# Computed edits to an antibody Fv against a helix-turn-helix protein

The target is a helix-turn-helix domain-containing protein from Alcaligenes; the sequence shown may be one domain of it. Residues are numbered sequentially along each chain.

Target sequence: MFTFGQRLKEERERIGLSQADFGALAGVSKVSQINYEKDVRSPDAKYLCALHENKIDTCYLLSGIRAANGPTIADELAGLSDAWEAVDWALAEAKKTLPPEKKRKAAEALYMAVKHGEGEAKPLARLMSKAA

Starting design, VH and VL: VH: EVQLQESGPSLVKPSQTLSLTCSVTGDPSSSELWSWIRKFPGNKLEYMGYIAKSGNTYYHPSLKSRISITRDTSKNQHYLQLSSVTTEDTATYYCANDNFDYWGEGTLVTVSA VL: DIVLTQSPATLSVTPGDSVSLSCRASQSVRKELHWYQQKSHESPRLLIKYASELMSGIPSRFSGSGSGTDFTLSINSVETEDFGMYFCQQLSLLPLTFGGGTKLEIK

In silico complex, binder last:
Amino acid sequence: MFTFGQRLKEERERIGLSQADFGALAGVSKVSQINYEKDVRSPDAKYLCALHENKIDTCYLLSGIRAANGPTIADELAGLSDAWEAVDWALAEAKKTLPPEKKRKAAEALYMAVKHGEGEAKPLARLMSKAA
Amino acid sequence: EVQLQESGPSLVKPSQTLSLTCSVTGDPSSSELWSWIRKFPGNKLEYMGYIAKSGNTYYHPSLKSRISITRDTSKNQHYLQLSSVTTEDTATYYCANDNFDYWGEGTLVTVSA
Amino acid sequence: DIVLTQSPATLSVTPGDSVSLSCRASQSVRKELHWYQQKSHESPRLLIKYASELMSGIPSRFSGSGSGTDFTLSINSVETEDFGMYFCQQLSLLPLTFGGGTKLEIK
Repeated sequence: MFTFGQRLKEERERIGLSQADFGALAGVSKVSQINYEKDVRSPDAKYLCALHENKIDTCYLLSGIRAANGPTIADELAGLSDAWEAVDWALAEAKKTLPPEKKRKAAEALYMAVKHGEGEAKPLARLMSKAA
Repeated sequence: EVQLQESGPSLVKPSQTLSLTCSVTGDPSSSELWSWIRKFPGNKLEYMGYIAKSGNTYYHPSLKSRISITRDTSKNQHYLQLSSVTTEDTATYYCANDNFDYWGEGTLVTVSA
Repeated sequence: DIVLTQSPATLSVTPGDSVSLSCRASQSVRKELHWYQQKSHESPRLLIKYASELMSGIPSRFSGSGSGTDFTLSINSVETEDFGMYFCQQLSLLPLTFGGGTKLEIK
């Protein structure tokens, strides 16, 4: 796992700026920027705010998780919709029905299973319908 | 190692533009930033700004409306221009490398009518 | 801007004395502080970088200490060539700033 200073260096190099040019975005000297990248000392909140205002991915700097790679609301809605369709498809194939509350819970469980890499929506829904 | 030398007029009239050259010899690639600093009468030092290898500049906020730092990489020269000078700009002007271990000799510029 | 306040403004000593020059910053500069010597008609000479790192070729009678806001340049057994101006410079935030200087002169 990269340290804060290593992620800071990575983001600076990805953008193509020197340490002096990157540090100047936040009002710090080249020396300060070097020390942050080497983890000799941590920047303050003013530094991070200035980077954020300059469109640097401060979420990644702090957490190691890139904000641009996270799911959107649209992605989450599409995933849940796919899970719901898969449950309905599997129930129709099995000639079974479920009350609305049980369909919702099945769809929610299926969504979470797919999200966690446990399989594809329709195959998992078919397995769930056979167990039921 | 680097050697730095400032050059330019020693006398400038008020409202004119002060123009100085910093000539770099030795190993100019050893420095990322080239800085301008001035020393006023009374021993007050002021950091004026820099030009980076990238061509990007940084200027002291109090000078930002009047200062320009440029370069000619083929000549290993950096240039300071300070417009609309007054007698308060009378100072010895230095250029320096990014580590401040090499300074030019300094050049006194007097702003006088 | 970070203000560096140097004291005393003038320090009169006899060769052989040991002295300490103070530099105080208006906010923390951690270790990002340089010390310079400047003699009449010369350019500043970097003595100590990063508060305590003695530059090559500088006599060992010079030393630096401090961190944060309070810094000291010490000269153990002052020699005649040591008289002149001494400046501190912070390298933490832009714009870089200098102290007002301490004049070390012969008593």

All structures and binding effects described here are computed, not measured, and could be mistaken.

## 1. VL Leu93 and VL Leu94

The first step makes two edits in CDR-L3: lysine in place of Leu93 and phenylalanine in place of Leu94, both in VL. In the starting design, Leu93 rests against the target's Val28, a loop residue. Leu94 reaches further, touching Ala24, Gly27, Val28 and Ser29, and its backbone shares a hydrogen bond with the backbone of Gly27.

The pair scores far below the starting design, which remains the working design. The model finds no placement it can trust, so the new contacts can't be read. A likely factor is that lysine brings a positive charge to a spot where leucine met nonpolar Val28, but the two edits can't be separated.

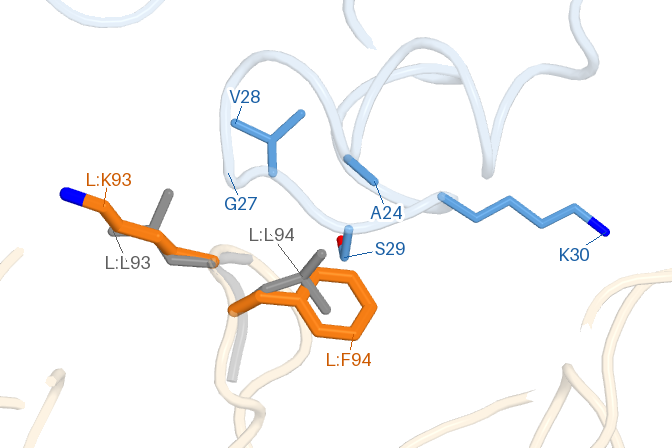
Lysine in place of VL Leu93 and phenylalanine in place of VL Leu94, laid onto the earlier pose near target residues Ala24, Gly27, Val28, Ser29 and Lys30, with old side chains gray, new ones orange and the target's blue. Only one of the repeated predictions is pictured each time, with dashes for its possible hydrogen bonds; some don't hold up in repeat predictions, and the text doesn't count them.

## 2. VH Leu33 and VH Tyr50

This step turns to VH, with proline in place of Leu33 in CDR-H1 and asparagine in place of Tyr50 in CDR-H2. Leu33 lies against the target's Ala20 and Lys30, both in helices. Tyr50 only grazes Ala20 and Ala24.

Predicted affinity falls by a large margin, and neither edit is kept. Again the modelled placement is too uncertain to show what the new residues touch. Both edits remove nonpolar surface from a region near two alanines, which may contribute, though the step doesn't show which edit matters more.

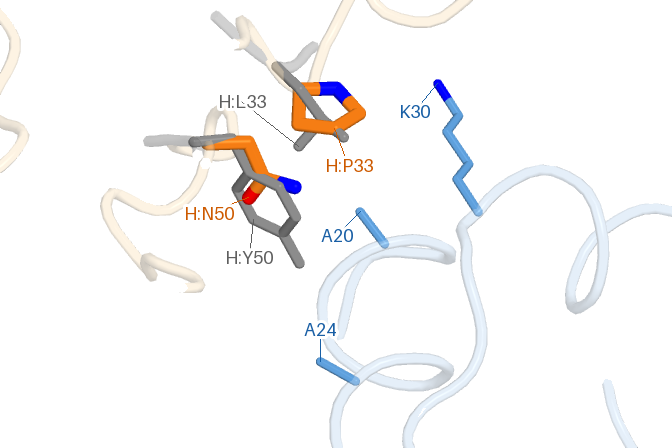
Proline in place of VH Leu33 and asparagine in place of VH Tyr50, shown with target residues Ala20, Ala24 and Lys30.

## 3. VL Leu93

Here a single edit puts phenylalanine in place of VL Leu93, the CDR-L3 residue that sits against the target's Val28.

The variant scores above the starting design and becomes the working design. Phe93 still rests against Val28, so the listed contact is the same in kind. The gain probably reflects the larger nonpolar surface that an aromatic ring can offer a valine.

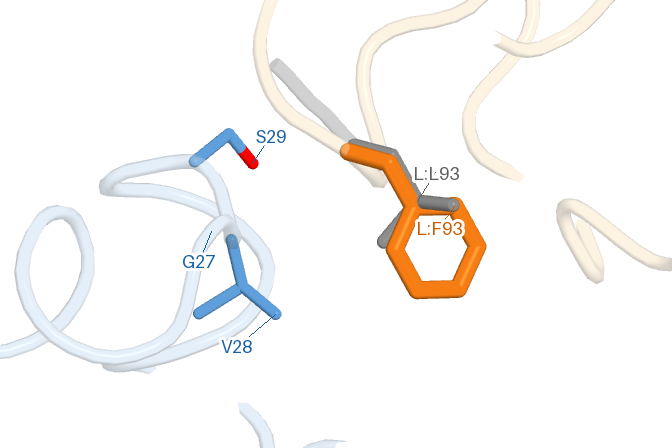
Phenylalanine in place of VL Leu93, shown with target residues Gly27, Val28 and Ser29.

## 4. VH Asp98 and VL Glu32

Two acidic residues trade lengths: glutamate in place of VH Asp98 in CDR-H3, and aspartate in place of VL Glu32 in CDR-L1. Asp98 forms a salt bridge with the target's Lys30. Glu32 of VL forms one with Arg41, a loop residue, and also touches Val31 and hydrogen-bonds to Asn35.

Predicted affinity rises, and both edits are carried forward in the working design. Glu98 keeps the salt bridge with Lys30, and Asp32 keeps the one with Arg41 but gives up Val31 and Asn35. VH Glu32, a separate residue in CDR-H1, also loses its packing against Lys30 while keeping its salt bridge there. The contacts therefore don't explain the gain, and it can't be assigned to either edit.

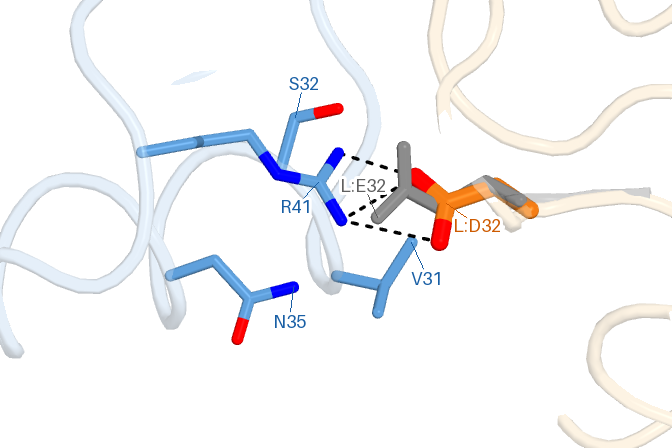
Aspartate in place of VL Glu32, shown with target residues Val31, Ser32, Asn35 and Arg41.

## 5. VL Asp32 and VL Phe93

This step restores glutamate in place of VL Asp32 and puts glycine in place of VL Phe93. In the working design, Asp32 pairs with the target's Arg41, and Phe93 covers Val28.

The double variant scores far below the working design, which stays unchanged. No reliable placement emerges, so the fate of either contact is unknown. Glycine has no side chain to set against Val28, a plausible source of the loss, but the change at position 32 may also play a part.

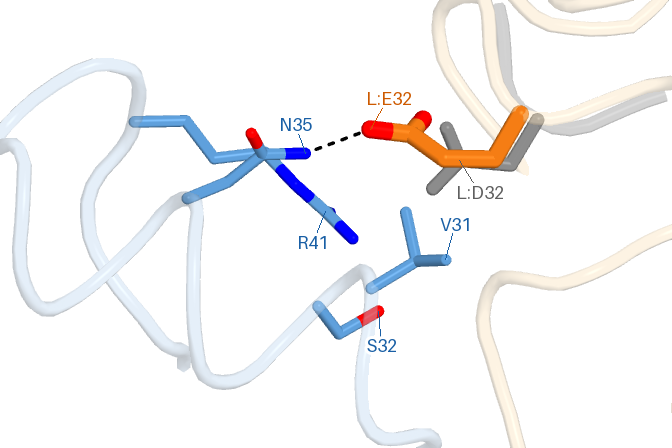
Glutamate in place of VL Asp32, shown with target residues Val31, Ser32, Asn35 and Arg41.

## 6. VH Ala52 and VL Arg30

Arginine goes in place of VH Ala52 in CDR-H2, and tyrosine in place of VL Arg30 in CDR-L1. Ala52 just reaches the target's Asp21, a helix residue. Arg30 lies against Arg41.

Predicted affinity falls, though less sharply than in the previous step, and the working design is retained. Arg52 gains a salt bridge with Asp21, a hydrogen bond to Ser18 and contact with Ala20, while Tyr30 still lies against Arg41. Elsewhere, VH Glu32 loses its hydrogen bond to Ser18 and its salt bridge with Lys30, and VH Leu33 loses Ala20. The new contacts may simply not repay those losses.

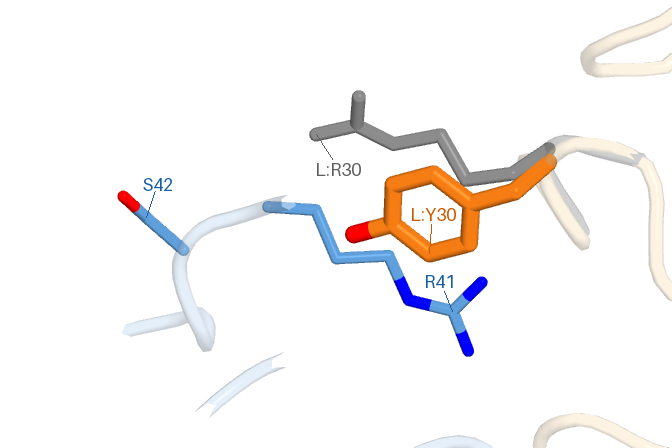
Tyrosine in place of VL Arg30, shown with target residues Arg41 and Ser42.

## 7. VH Glu32 and VH Asn56

The edits are threonine in place of VH Glu32 in CDR-H1 and lysine in place of VH Asn56 in CDR-H2. Glu32 hydrogen-bonds to the target's Ser18 and forms a salt bridge with Lys30. Asn56 both touches and hydrogen-bonds to Asp21.

The result scores far below the working design, and both edits are dropped. The model is too unsure of the binding position for contacts to be described. Threonine carries no charge and so can't form the salt bridge with Lys30, which may account for some of the fall; the share due to Lys56 is unknown.

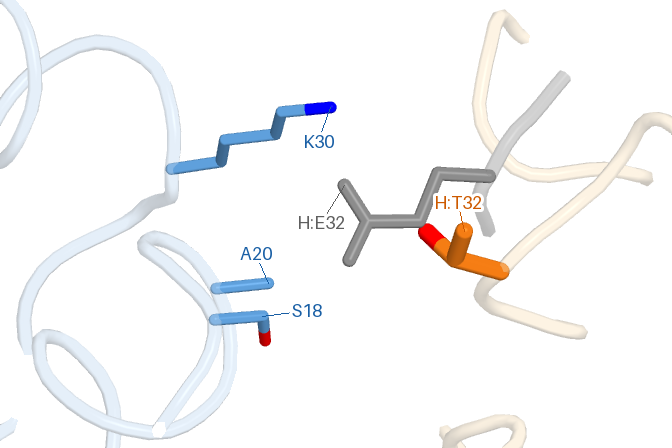
Threonine in place of VH Glu32, shown with target residues Ser18, Ala20 and Lys30.

## 8. VH Glu98

A lone edit places isoleucine in place of VH Glu98, the CDR-H3 residue whose salt bridge reaches the target's Lys30.

Predicted affinity drops steeply, and Glu98 stays in the working design. The variant has no dependable modelled placement. Since this is the only edit, the loss does belong to it, and the likely reason is that a nonpolar side chain can't answer the lysine's positive charge.

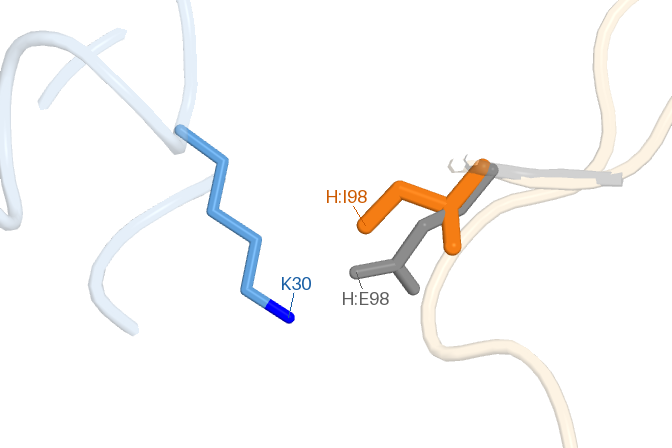
Isoleucine in place of VH Glu98, laid onto the earlier pose near target residue Lys30.

## 9. VL Leu94

Aspartate goes in place of VL Leu94, again as a single edit. This CDR-L3 leucine touches Ala24, Gly27, Val28 and Ser29 on the target and holds a backbone-to-backbone hydrogen bond with Gly27.

The variant scores far below the working design and isn't adopted. Asp94 keeps contact with Ser29 and hydrogen-bonds to the backbone of Lys30, but the other contacts go and the binder shifts. VH Glu32 loses Ser18 and its salt bridge with Lys30, touching Ile34 and Lys38 instead, while VH Leu33 moves from Ala20 to Lys30. A charged side chain probably suits this largely nonpolar patch poorly.

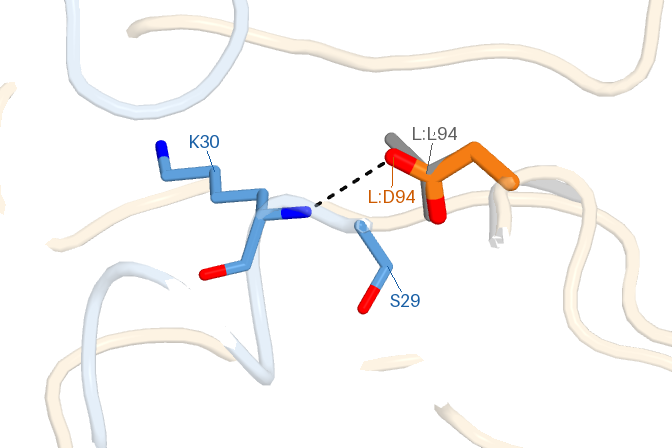
Aspartate in place of VL Leu94, with the old binder laid onto the new pose near target residues Ser29 and Lys30.

## 10. VL Leu91 and VL Leu94

Two CDR-L3 leucines change together: glutamine in place of VL Leu91 and threonine in place of VL Leu94. Leu91 hydrogen-bonds to the target's Ser29 through its own backbone, and Leu94 has the broad set of contacts described in the previous step.

Predicted affinity falls greatly, leaving the working design as it was. The modelled placement can't be relied on, so no new contacts are given. Both replacements are more polar than leucine, which may weaken the nonpolar contact here, but the two effects remain entangled.

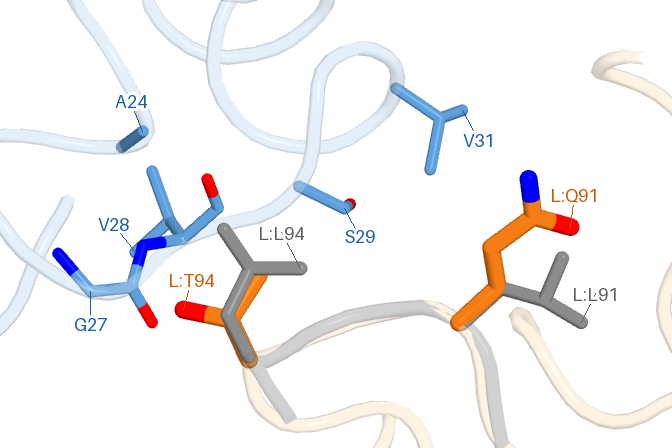
Glutamine in place of VL Leu91 and threonine in place of VL Leu94, laid onto the earlier pose near target residues Ala24, Gly27, Val28, Ser29 and Val31.

## 11. VL Ser92 and VL Leu94

Asparagine in place of VL Ser92 is combined with aspartate in place of VL Leu94. Ser92 shares a backbone-to-backbone hydrogen bond with the target's Ser29, and its backbone also bonds to the side chains of Ser29 and Ser32. Leu94 is the neighbor that covers Ala24 through Ser29.

This pair, too, scores far below the working design, and neither edit is kept. Asn92 retains only the backbone-to-backbone bond with Ser29. Asp94 touches Ser29 and hydrogen-bonds to the backbone of Lys30, as it does alone, and the pose differs from the earlier one. Step 9 shows that Asp94 by itself is enough for a large predicted loss, so what Asn92 adds is unclear.

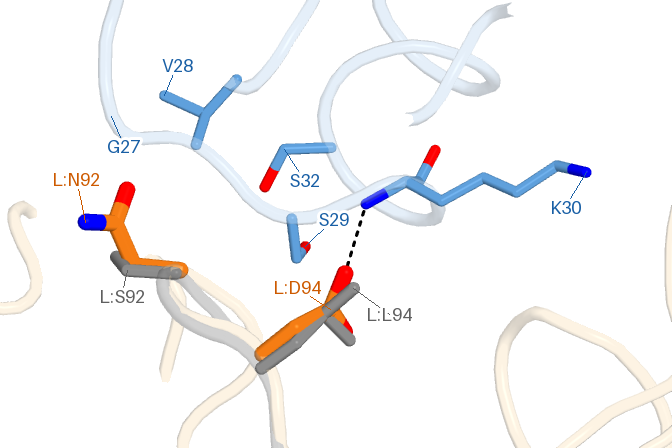
Asparagine in place of VL Ser92 and aspartate in place of VL Leu94, with the old binder laid onto the new pose near target residues Gly27, Val28, Ser29, Lys30 and Ser32.

## 12. VL Arg30

Tyrosine in place of VL Arg30 returns, this time without a partner. The arginine, in CDR-L1, lies against the target's Arg41.

The variant scores above the working design and replaces it. Tyr30 still lies against Arg41, so the contact looks unchanged; the gain may come from removing one of two neighboring positive charges. Compared with step 6, this points to arginine at VH position 52 as the costly member of that pair.

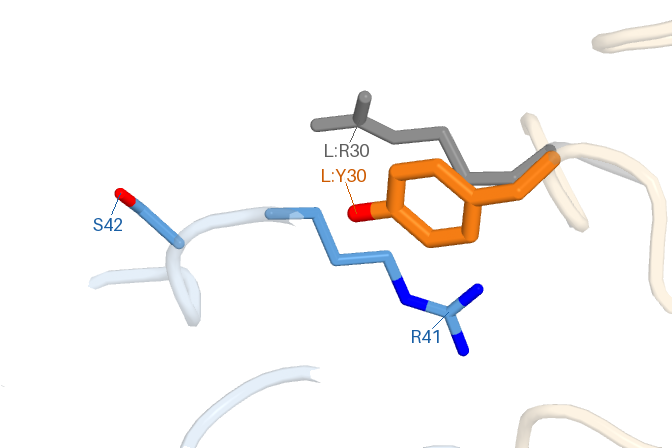
Tyrosine in place of VL Arg30 as a single edit, shown with target residues Arg41 and Ser42.

## 13. VH Leu33 and VL Phe93

Serine is placed at two positions, in place of VH Leu33 and in place of VL Phe93. Leu33 sits against the target's Ala20, and Phe93 against Val28.

Predicted affinity falls by a wide margin, and both edits are set aside. Ser33 holds no lasting contact, and Ser93 merely brushes Gly27, Val28 and Ser29. VL Ser92 gains a hydrogen bond to Ser32, but VH Glu32 loses both Ser18 and Lys30. Serine is small and polar, so lost nonpolar contact is a reasonable explanation, shared between the two sites in unknown proportion.

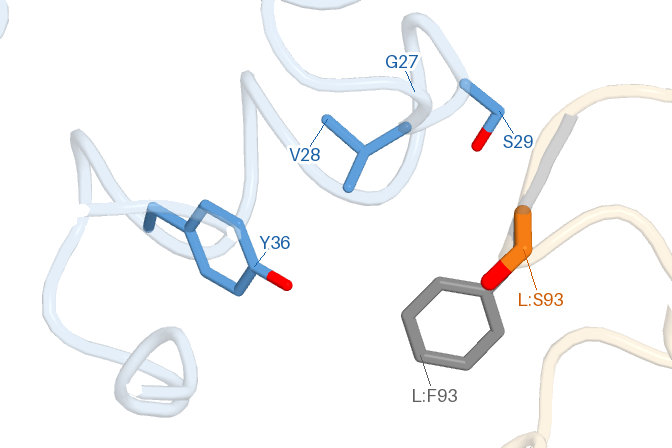
Serine in place of VL Phe93, shown with target residues Gly27, Val28, Ser29 and Tyr36.

## 14. VH Leu33 and VL Leu94

Serine in place of VH Leu33 is now joined by asparagine in place of VL Leu94. The first residue touches the target's Ala20; the second covers Ala24, Gly27, Val28 and Ser29.

The double variant scores far below the working design, which doesn't change. Ser33 again finds no lasting contact. Asn94 keeps its backbone bond and contact with Gly27 and hydrogen-bonds to the backbone of Val28, but no longer packs against Ala24, Val28 or Ser29. VH Tyr50 gains a hydrogen bond to Asp21 and VL Asp32 touches Val31, while VH Glu32 loses Ser18 and Lys30. The added polar contacts apparently don't make up for the lost nonpolar ones.

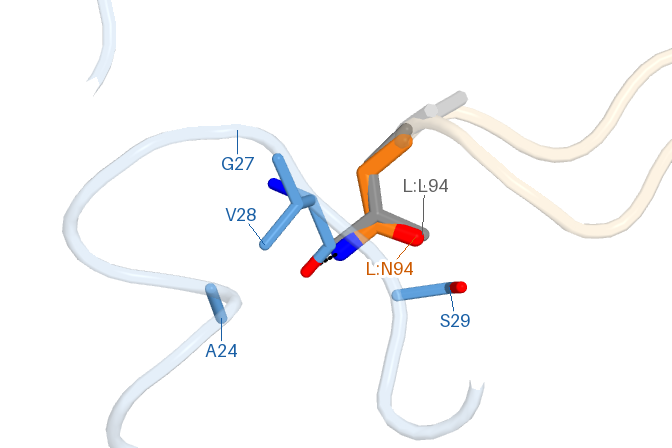
Asparagine in place of VL Leu94, shown with target residues Ala24, Gly27, Val28 and Ser29.

## The best design

The best design overall is the one from step 12. It carries four edits, VL Phe93, VH Glu98, VL Asp32 and VL Tyr30, and scores far above the start.

Final design, VH and VL: VH: EVQLQESGPSLVKPSQTLSLTCSVTGDPSSSELWSWIRKFPGNKLEYMGYIAKSGNTYYHPSLKSRISITRDTSKNQHYLQLSSVTTEDTATYYCANENFDYWGEGTLVTVSA VL: DIVLTQSPATLSVTPGDSVSLSCRASQSVYKDLHWYQQKSHESPRLLIKYASELMSGIPSRFSGSGSGTDFTLSINSVETEDFGMYFCQQLSFLPLTFGGGTKLEIK

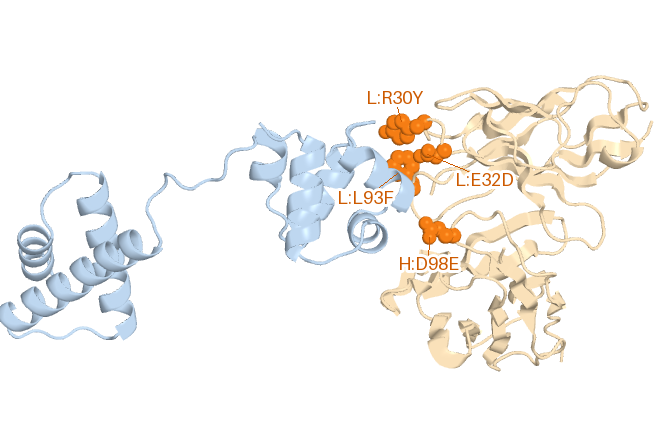
The whole final complex, with the target pale blue, the binder pale orange and the side chains that differ from the start as orange spheres.

## What this target wants from a binder

The predictions favor a nonpolar CDR-L3 tip over the loop around Val28. At VL position 94 they favor leucine: aspartate alone is costly, and threonine, asparagine and phenylalanine all appear in poor pairs. At position 93 they favor phenylalanine over leucine, while lysine, glycine and serine do badly in combinations that leave their own share uncertain. VL Ser92 and Leu91 contribute backbone hydrogen bonds to the serines beside that loop.

Lys30 calls for acidic partners. Glutamate at VH position 98 serves well, and isoleucine there is predicted to be very harmful. VH Glu32 also pairs with Lys30, and its contacts vanish in several weaker variants, though its replacement was tested only alongside another edit. VH Leu33 appears to want a nonpolar side chain against Ala20, with the same reservation.

Near Arg41, the predictions favor tyrosine over arginine at VL position 30 and an acid at position 32, where the choice between aspartate and glutamate isn't settled. VH Ser54 and Asn56 supply polar contacts to Asp21, but neither is tested alone. What to avoid, on this evidence, is polar or charged replacement of VL Leu94, loss of the acid at VH position 98, and arginine at VH position 52, where new contacts come with the loss of established ones.